# Reading a minibinder interface on a phage tail protein

The target is a phage tail protein.

Target sequence: MAITKLEHLTQYMIEHIKGAVLDNKIDAWQENASIEVNGEDRGNGGYIIADWRYRAVISIEAFPHGQMDARNILALVACWLSDYDSDRKDHDLADPEMAIDVIDWQTADLAIELEMLEQVEMVPDENGLISYRGEQYHVQPVDIWTATEAEITNASND

Starting minibinder: SEKLREEIREVILSLSFNESFKKGLSVEEIINQIVEKYGEVNEKYKEEIKEKMLEKAREMNPKTRYEKLELFRELKKIMREKQEEIEKENQ

Backbone model:
Amino acid sequence: MAITKLEHLTQYMIEHIKGAVLDNKIDAWQENASIEVNGEDRGNGGYIIADWRYRAVISIEAFPHGQMDARNILALVACWLSDYDSDRKDHDLADPEMAIDVIDWQTADLAIELEMLEQVEMVPDENGLISYRGEQYHVQPVDIWTATEAEITNASND
Amino acid sequence: SEKLREEIREVILSLSFNESFKKGLSVEEIINQIVEKYGEVNEKYKEEIKEKMLEKAREMNPKTRYEKLELFRELKKIMREKQEEIEKENQ
């Protein structure tokens, strides 16, 4: 099952931090979620029925800024956005913000806030929950292109 | 002292907003836990720290999870600033 953009970004960050931060010190959540009704016909029997907009927050506690520059975290986010979420300006999505709270010369707490937009696609399913215009559907999360899939597929056409 | 500085650092590093929030702790419960941990290493300023933290919580009046995270970081800052004050007085 496909994961949300926030879940994908969070996993991407955990993988690239390579254990410099304990996994239980990294968390992410959504706030202020809203839905914008859509009805775009995908031409494959499915529809983009809604746009799902939310404020994403990623919390990194006890980041070892004495050993790793915190700008690497901002750069990881920027790279992810460039590779996987490149149409943000088309939707007026707010750029990421990072708060840094220095605890001591080795350790800081980080928080990253950004706006996300995800499409809700429903596809035909005779056993699906959703009845729409005489047919049955289920919700299918839109797949997010990943760094691992990009390496395998060379990011082309899959 | 240098021992006190290290003990306060360990208190601050032992705190986790993510864990506290997932346990369903209220802002008041979070403050009480922090104050108790602080008091174990610095009883002298325990009540002062508690008053500052409660005042900060009232000032910020956090409602969302992110706003509560912001408060949590300010509570850690209160302890760090108090430690700096103590060290200045001892110079």
């Amino acid at each position: 099952m496909a994961i949300t953009k926030l879940e994908h970004l969070t996993q991407y960050m955990i993988e690239h931090i390579k254990g410099a931060v304990l996994d239980n010190k990294i968390d992410a959540w959504q706030e202020n979620a809203s839905i914008e009704v859509n009805g775009e016909d995908r031409g494959n029997g499915g529809y983009i029925i809604a746009d799902w907009r939310y404020r994403a927050v990623i919390s990194i506690e006890a980041f070892p800024h004495g050993q790793m520059d915190a700008r690497n975290i901002l750069a990881l986010v920027a790279c992810w956005l460039s590779d996987y979420d490149s149409d943000r300006k088309d939707h007026d999505l707010a750029d990421p913000e990072m708060a840094i709270d220095v605890i001591d010369w080795q350790t800081a707490d980080l928080a990253i806030e950004l706006e996300m937009l995800e499409q809700v696609e429903m596809v035909p399913d005779e056993n699906g929950l959703i009845s729409y215009r005489g047919e049955q559907y289920h919700v299918q999360p839109v797949d997010i292109w990943t760094a691992t899939e990009a390496e395998i597929t060379n990011a082309s056409n899959d | 002292s240098e021992k006190l500085r290290e003990e306060i650092r360990e208190v601050i590093l032992s705190l986790s907003f993510n864990e506290s929030f997932k346990k369903g702790l209220s802002v008041e419960e979070i403050i009480n836990q922090i104050v108790e941990k602080y008091g174990e290493v610095n009883e002298k300023y325990k009540e002062e720290i508690k008053e500052k933290m409660l005042e900060k919580a009232r000032e910020m009046n956090p409602k969302t999870r992110y706003e509560k995270l912001e408060l949590f970081r300010e509570l850690k800052k209160i302890m760090r600033e108090k430690q700096e004050e103590i060290e200045k007085e001892n110079q």

Every structure and change in binding described here is a computer prediction, with no laboratory measurement behind it.

## The acidic patch around target D101 and D104

Problem 1. Binder R9 forms a salt bridge with target D104. Binder R65 pairs with target D27, rests on W29 and makes a backbone hydrogen bond to E31. Binder R80 pairs with target D101 and contacts V102 and I103. What does R9V/R65K/R80Q do?

Solution. Predicted affinity falls steeply, and no reliable bound structure emerges. Losing the charge at position 80 may contribute, but the three substitutions cannot be separated. The starting design remains the parent, the design on which the next step builds.

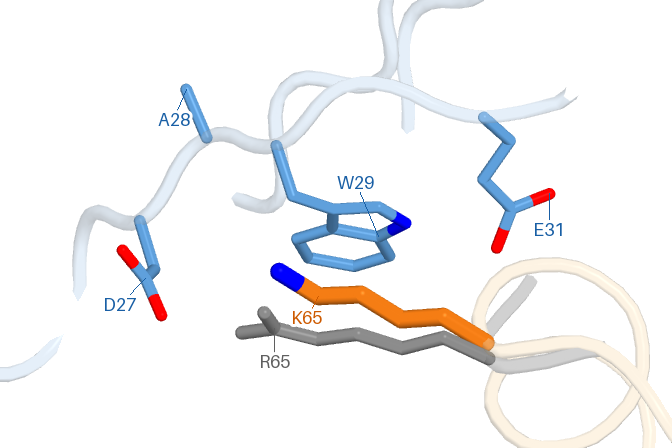
R65K near target D27, W29 and E31, with the old side chain gray, the new one orange and target residues blue. In every panel, a dashed line is a polar contact in that particular model; some don't hold up in repeat predictions, and the text doesn't count them.

Problem 2. Binder R9 and R65 still pair with target D104 and D27, while binder R73 lies against target D101. How does R9Y/R65K/R73F fare?

Solution. Predicted binding is stronger, and this becomes the parent. Binder Y9 rests on target I103 and D104, K65 keeps the arginine's contacts, and F73 covers target D101, D109 and A111. Binder K22 loses its salt bridge to target D27. Broader aromatic packing may explain the gain, though no single substitution can claim it.

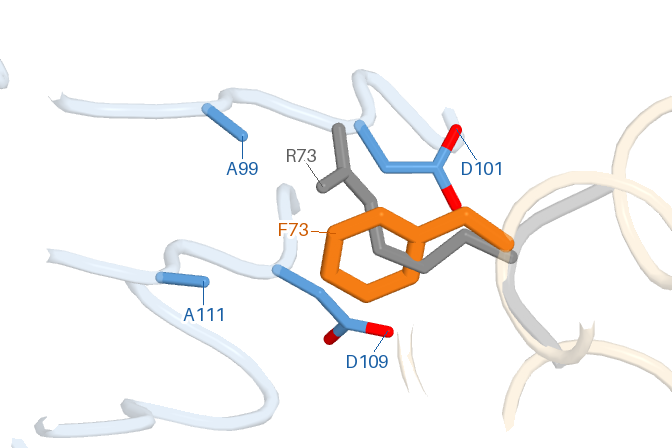
R73F beside target A99, D101, D109 and A111.

Problem 3. Binder Y9, in helix 1, leans on target I103 and D104. What follows from Y9E?

Solution. The substitution is predicted to be tolerated, with no clear gain, so Y9 stays. The glutamate sits near the like charge of target D104, but binder K76 gains a salt bridge to target D101, and binder R80 a hydrogen bond to the target V102 backbone. These may offset the repulsion.

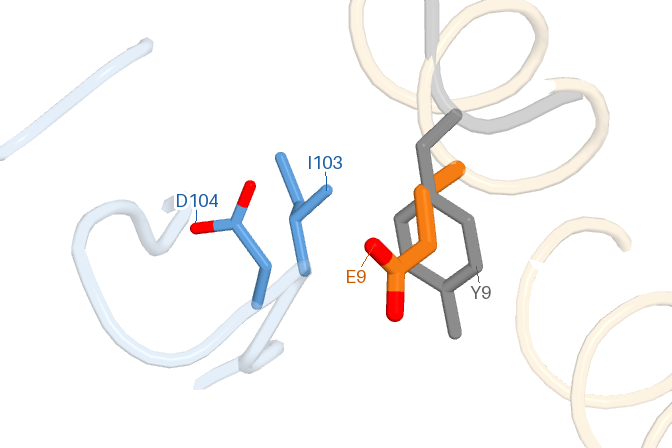
Y9E next to target I103 and D104.

Problem 4. Binder R80, in helix 5, pairs with target D101. What is the effect of R80L?

Solution. Predicted affinity falls. Leucine only grazes target V102 and I103, apparently too little to repay the lost salt bridge.

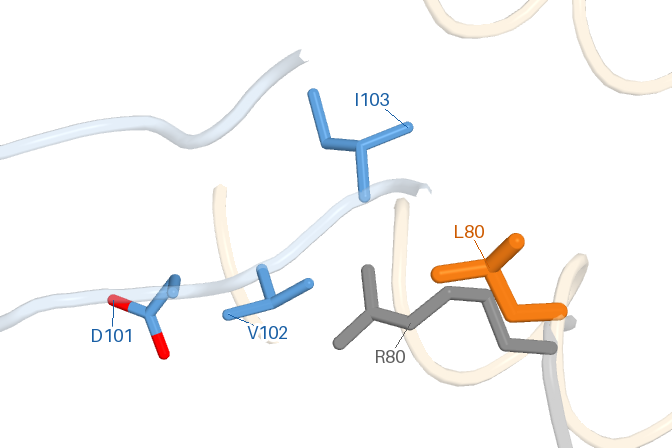
R80L with target D101, V102 and I103.

Problem 5. With binder R80 again facing target D101, what about R80E?

Solution. Predicted binding is far weaker, and the binder's placement becomes uncertain. A carboxylate would probably repel target D101, which fits a heavier penalty than neutral leucine incurs. The parent keeps R80.

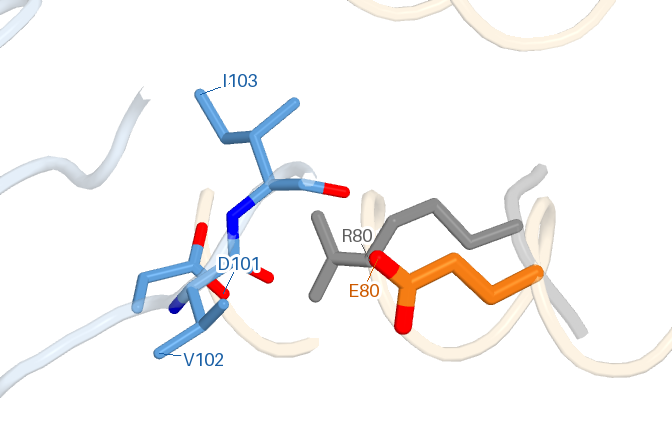
R80E alongside target D101, V102 and I103.

## Target E61 and the surface around W29

Problem 6. Binder S16, in a loop, hydrogen bonds to target E61. How does the design respond to S16M?

Solution. The substitution is predicted to be very damaging, leaving no dependable model of the complex. Methionine lacks serine's hydroxyl, so loss of that hydrogen bond is a likely cause.

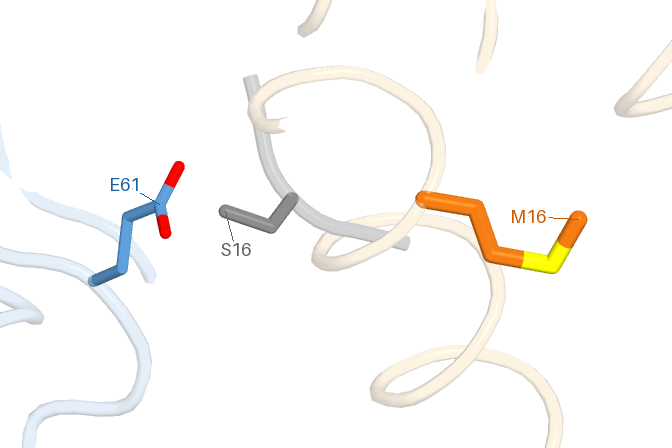
S16M near target E61.

Problem 7. Binder Y9 touches target I103 and D104, the binder's loop residue T64 hydrogen bonds to target E31, and its neighbour K65 engages target D27, W29 and E31. Where does Y9S/T64R/K65T lead?

Solution. Predicted affinity falls sharply, with no trustworthy arrangement to inspect. Threonine at 65 has neither lysine's reach nor its charge, which may matter, although the other substitutions could share the blame.

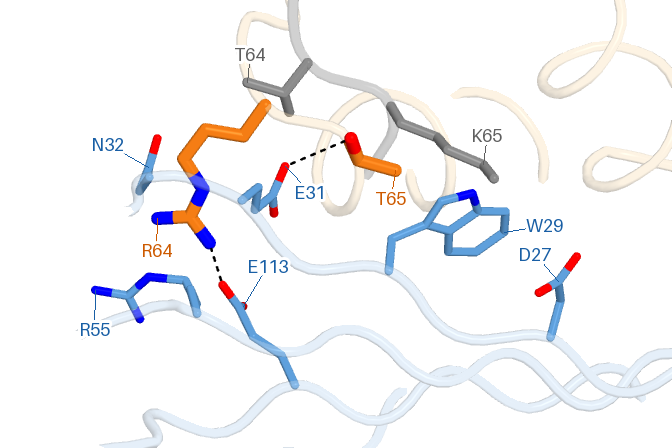
T64R/K65T among target D27, W29, E31 and R55.

Problem 8. Binder T64 and K65 both bond to target E31, and binder F73 covers target D101, D109 and A111. What happens with T64K/K65F/F73N?

Solution. Predicted binding is much weaker, and the new contacts cannot be assigned. Perhaps a lysine at 64 cannot take over the pairing of K65 with target D27, while asparagine offers less packing surface than F73.

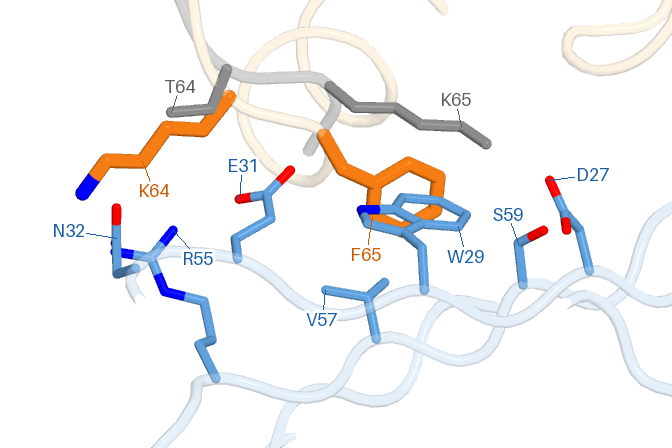
T64K/K65F near target D27, W29, E31 and N32.

Problem 9. Binder Y66 makes a backbone hydrogen bond to target E31 and lies against V57 and E113. Binder K65 and F73 hold the contacts just described. What does K65Y/Y66D/F73R bring?

Solution. The combination is predicted to be severely damaging, and no convincing complex forms in the model. It removes a positive charge and two packed rings, and may put an acid near target E113. Any of these could be responsible. The parent from step 2 stands.

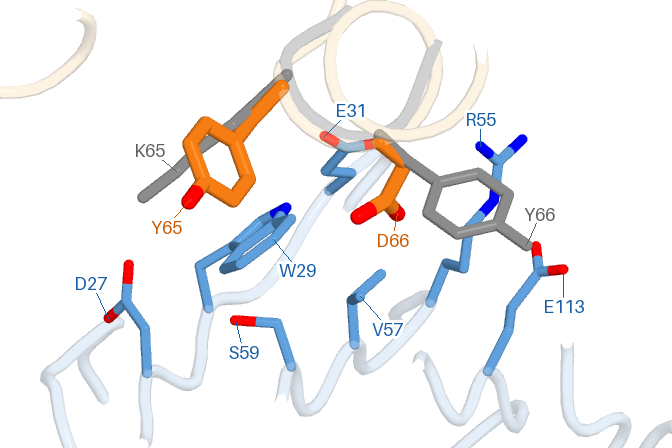
K65Y/Y66D with target D27, W29, E31, V57 and E113.

## Along binder helices 1, 2 and 5

Problem 10. Binder F21, in helix 2, has no lasting contact with the target. What should we expect of F21A?

Solution. Predicted affinity rises, and A21 joins the parent. Alanine makes no lasting contact either, though binder K76 gains a salt bridge to target D101. The effect may be indirect, since contacts at position 21 do not explain it.

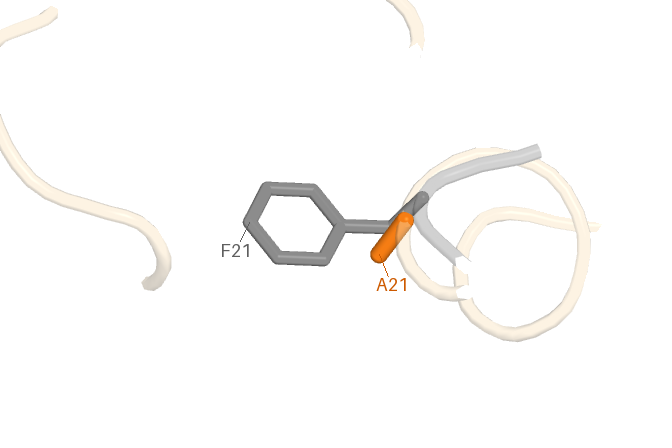
F21A, with no target residue near enough to be drawn.

Problem 11. Binder K65, in helix 5, pairs with target D27, rests on W29 and bonds through the backbone to E31. How does K65L alone perform?

Solution. Predicted binding is far weaker, with no well-defined docking. Leucine could in principle pack against tryptophan and keep a backbone bond, so the missing positive charge is the likeliest reason.

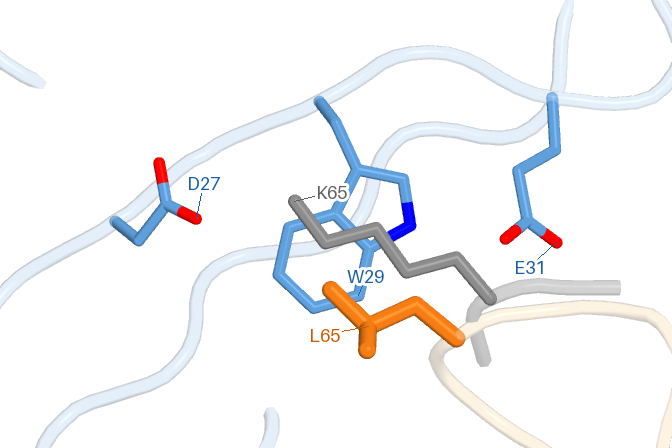
K65L beside target D27, W29 and E31.

Problem 12. Binder Y9 now only brushes target I103 and D104, while binder L13 nestles against target I103 and T107. Binder F17 touches target W29 and makes a backbone hydrogen bond to E61. What comes of Y9V/L13W/F17N?

Solution. There is a large fall in predicted affinity, and the bound geometry is unresolved. Tryptophan may crowd the space leucine fills, and asparagine may forfeit packing on target W29, but neither is tested alone.

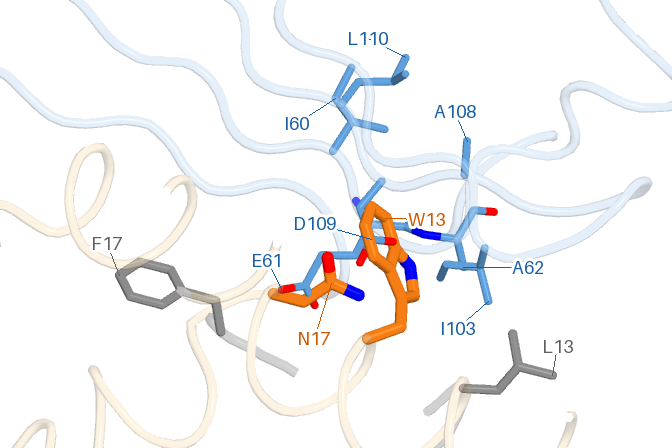
L13W/F17N near target E61, I103 and D109.

Problem 13. Binder L13 meets target I103 and T107, binder K65 pairs with target D27, and binder F73 spans target A99, D101, D109 and A111. How does L13N/K65M/F73R compare?

Solution. Predicted binding is much weaker, so the parent from step 10 remains. Binder N13 hydrogen bonds to target D104, M65 keeps target W29 and E31 but loses D27, and R73 touches only target D101. Elsewhere, binder N18 gains a bond to the target S59 backbone, while binder Y66 and K76 lose target E113 and D101, respectively. The new hydrogen bonds seem unable to replace the lost packing and salt bridges.

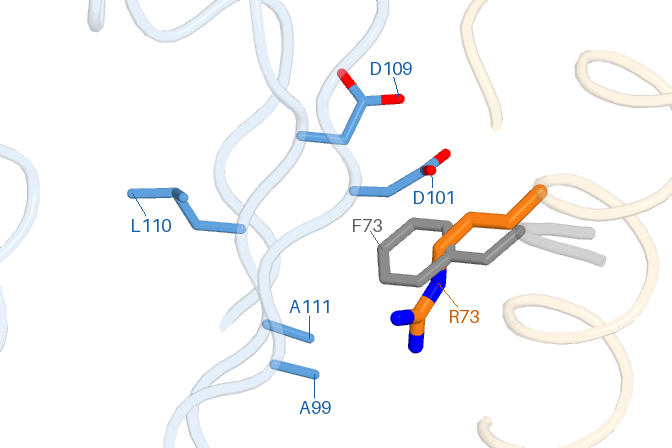
F73R with target A99, D101, D109 and A111.

## Around target A99, E61 and D109

Problem 14. Binder E70, in helix 5, makes no consistent contact with the target. What does E70L do?

Solution. The substitution is predicted to be advantageous and is carried forward. L70 lightly touches target A99, while binder L69 gains packing on target A111 and binder F73 on target L110. Removing a negative charge near an acidic surface may help the helix settle against it.

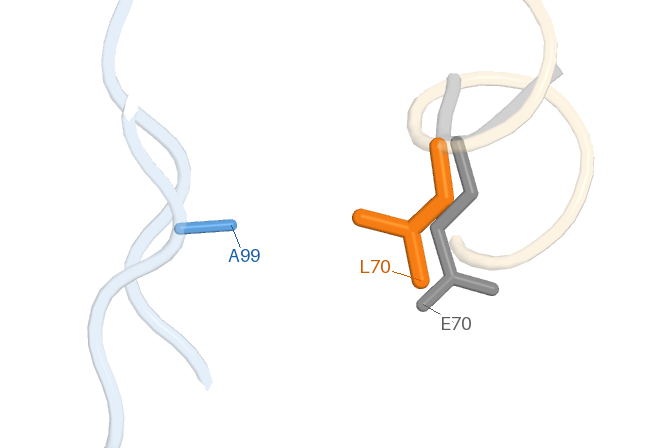
E70L near target A99.

Problem 15. Binder S16 still hydrogen bonds to target E61. What is the result of S16A?

Solution. Predicted affinity falls a long way. Alanine holds no steady contact, and the binder shifts: its Y9 leaves target D104, and its L13 leaves target I103 and T107, while binder T64 and E67 pick up target R55. Since small alanine and larger methionine both fare badly, the hydroxyl probably helps position the binder.

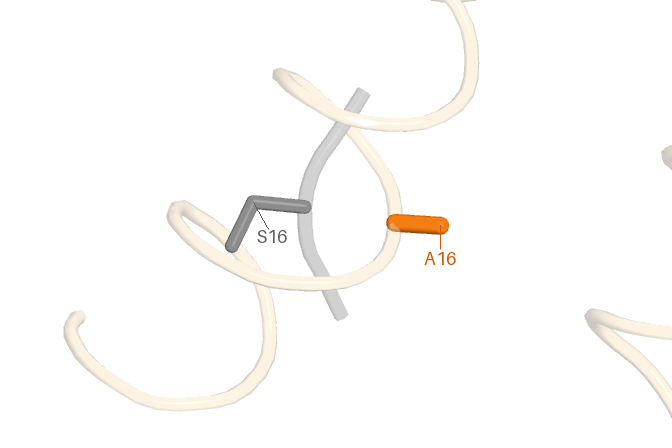
A close view of S16A on the binder.

Problem 16. Binder K76, in helix 5, forms salt bridges with target D101 and D109. How does K76W turn out?

Solution. It is predicted to be highly damaging, and the model finds no secure placement. Tryptophan cannot pair with those carboxylates, and its bulk may also interfere. K76 stays.

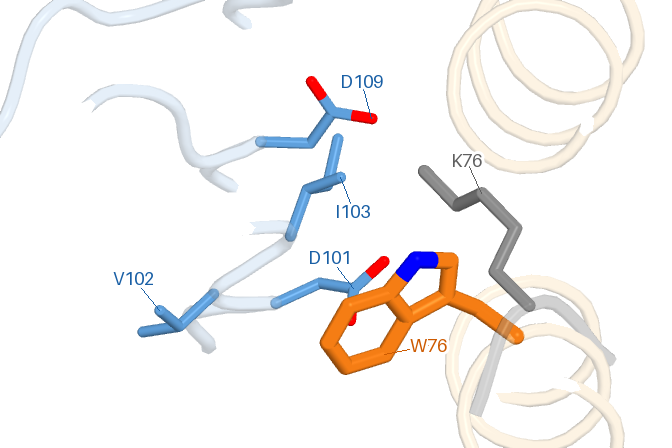
K76W among target D101, V102, I103 and D109.

## The interface as a whole

The best design is the parent from step 14, carrying R9Y/F21A/R65K/E70L/R73F. Its predicted binding is far stronger than that of the starting design, and its interface is modelled with confidence.

Final sequence: SEKLREEIYEVILSLSFNESAKKGLSVEEIINQIVEKYGEVNEKYKEEIKEKMLEKAREMNPKTKYEKLLLFFELKKIMREKQEEIEKENQ

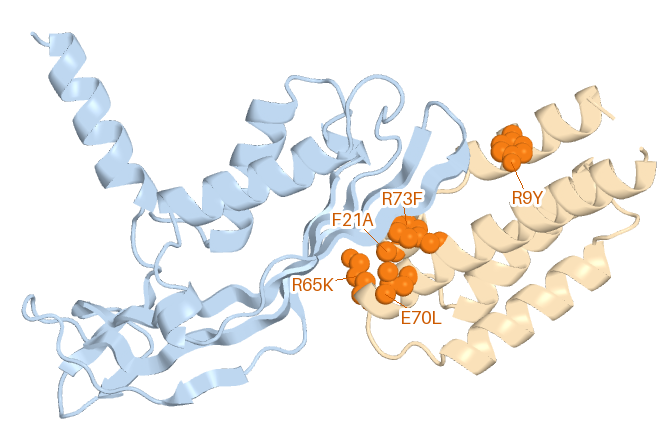
The final complex, with the target pale blue, the binder pale orange and side chains that differ from the start as orange spheres.

The predictions favor positive side chains facing this target's aspartates: binder K65 at target D27, binder K76 at target D101 and D109, and binder R80 at target D101. They also favor serine at binder position 16, bonding to target E61 alongside backbone hydrogen bonds from binder F17 and N18.

Around these polar anchors, the favored design uses hydrophobic and aromatic packing: binder L13 on target I103 and T107, binder F17 and L69 on target W29, binder Y66 on target R55, V57 and E113, and binder F73 across the target strands bearing A99 and A111. None of these positions is varied alone, so their individual worth is less certain. Alanine at binder position 21 and leucine at 70 each raise predicted affinity with little or no direct contact, and position 9 accepts tyrosine or glutamate.

The predictions argue against trading the positive charges at binder positions 65, 76 or 80 for hydrophobic side chains, reversing the charge at 80, or removing the hydroxyl at 16.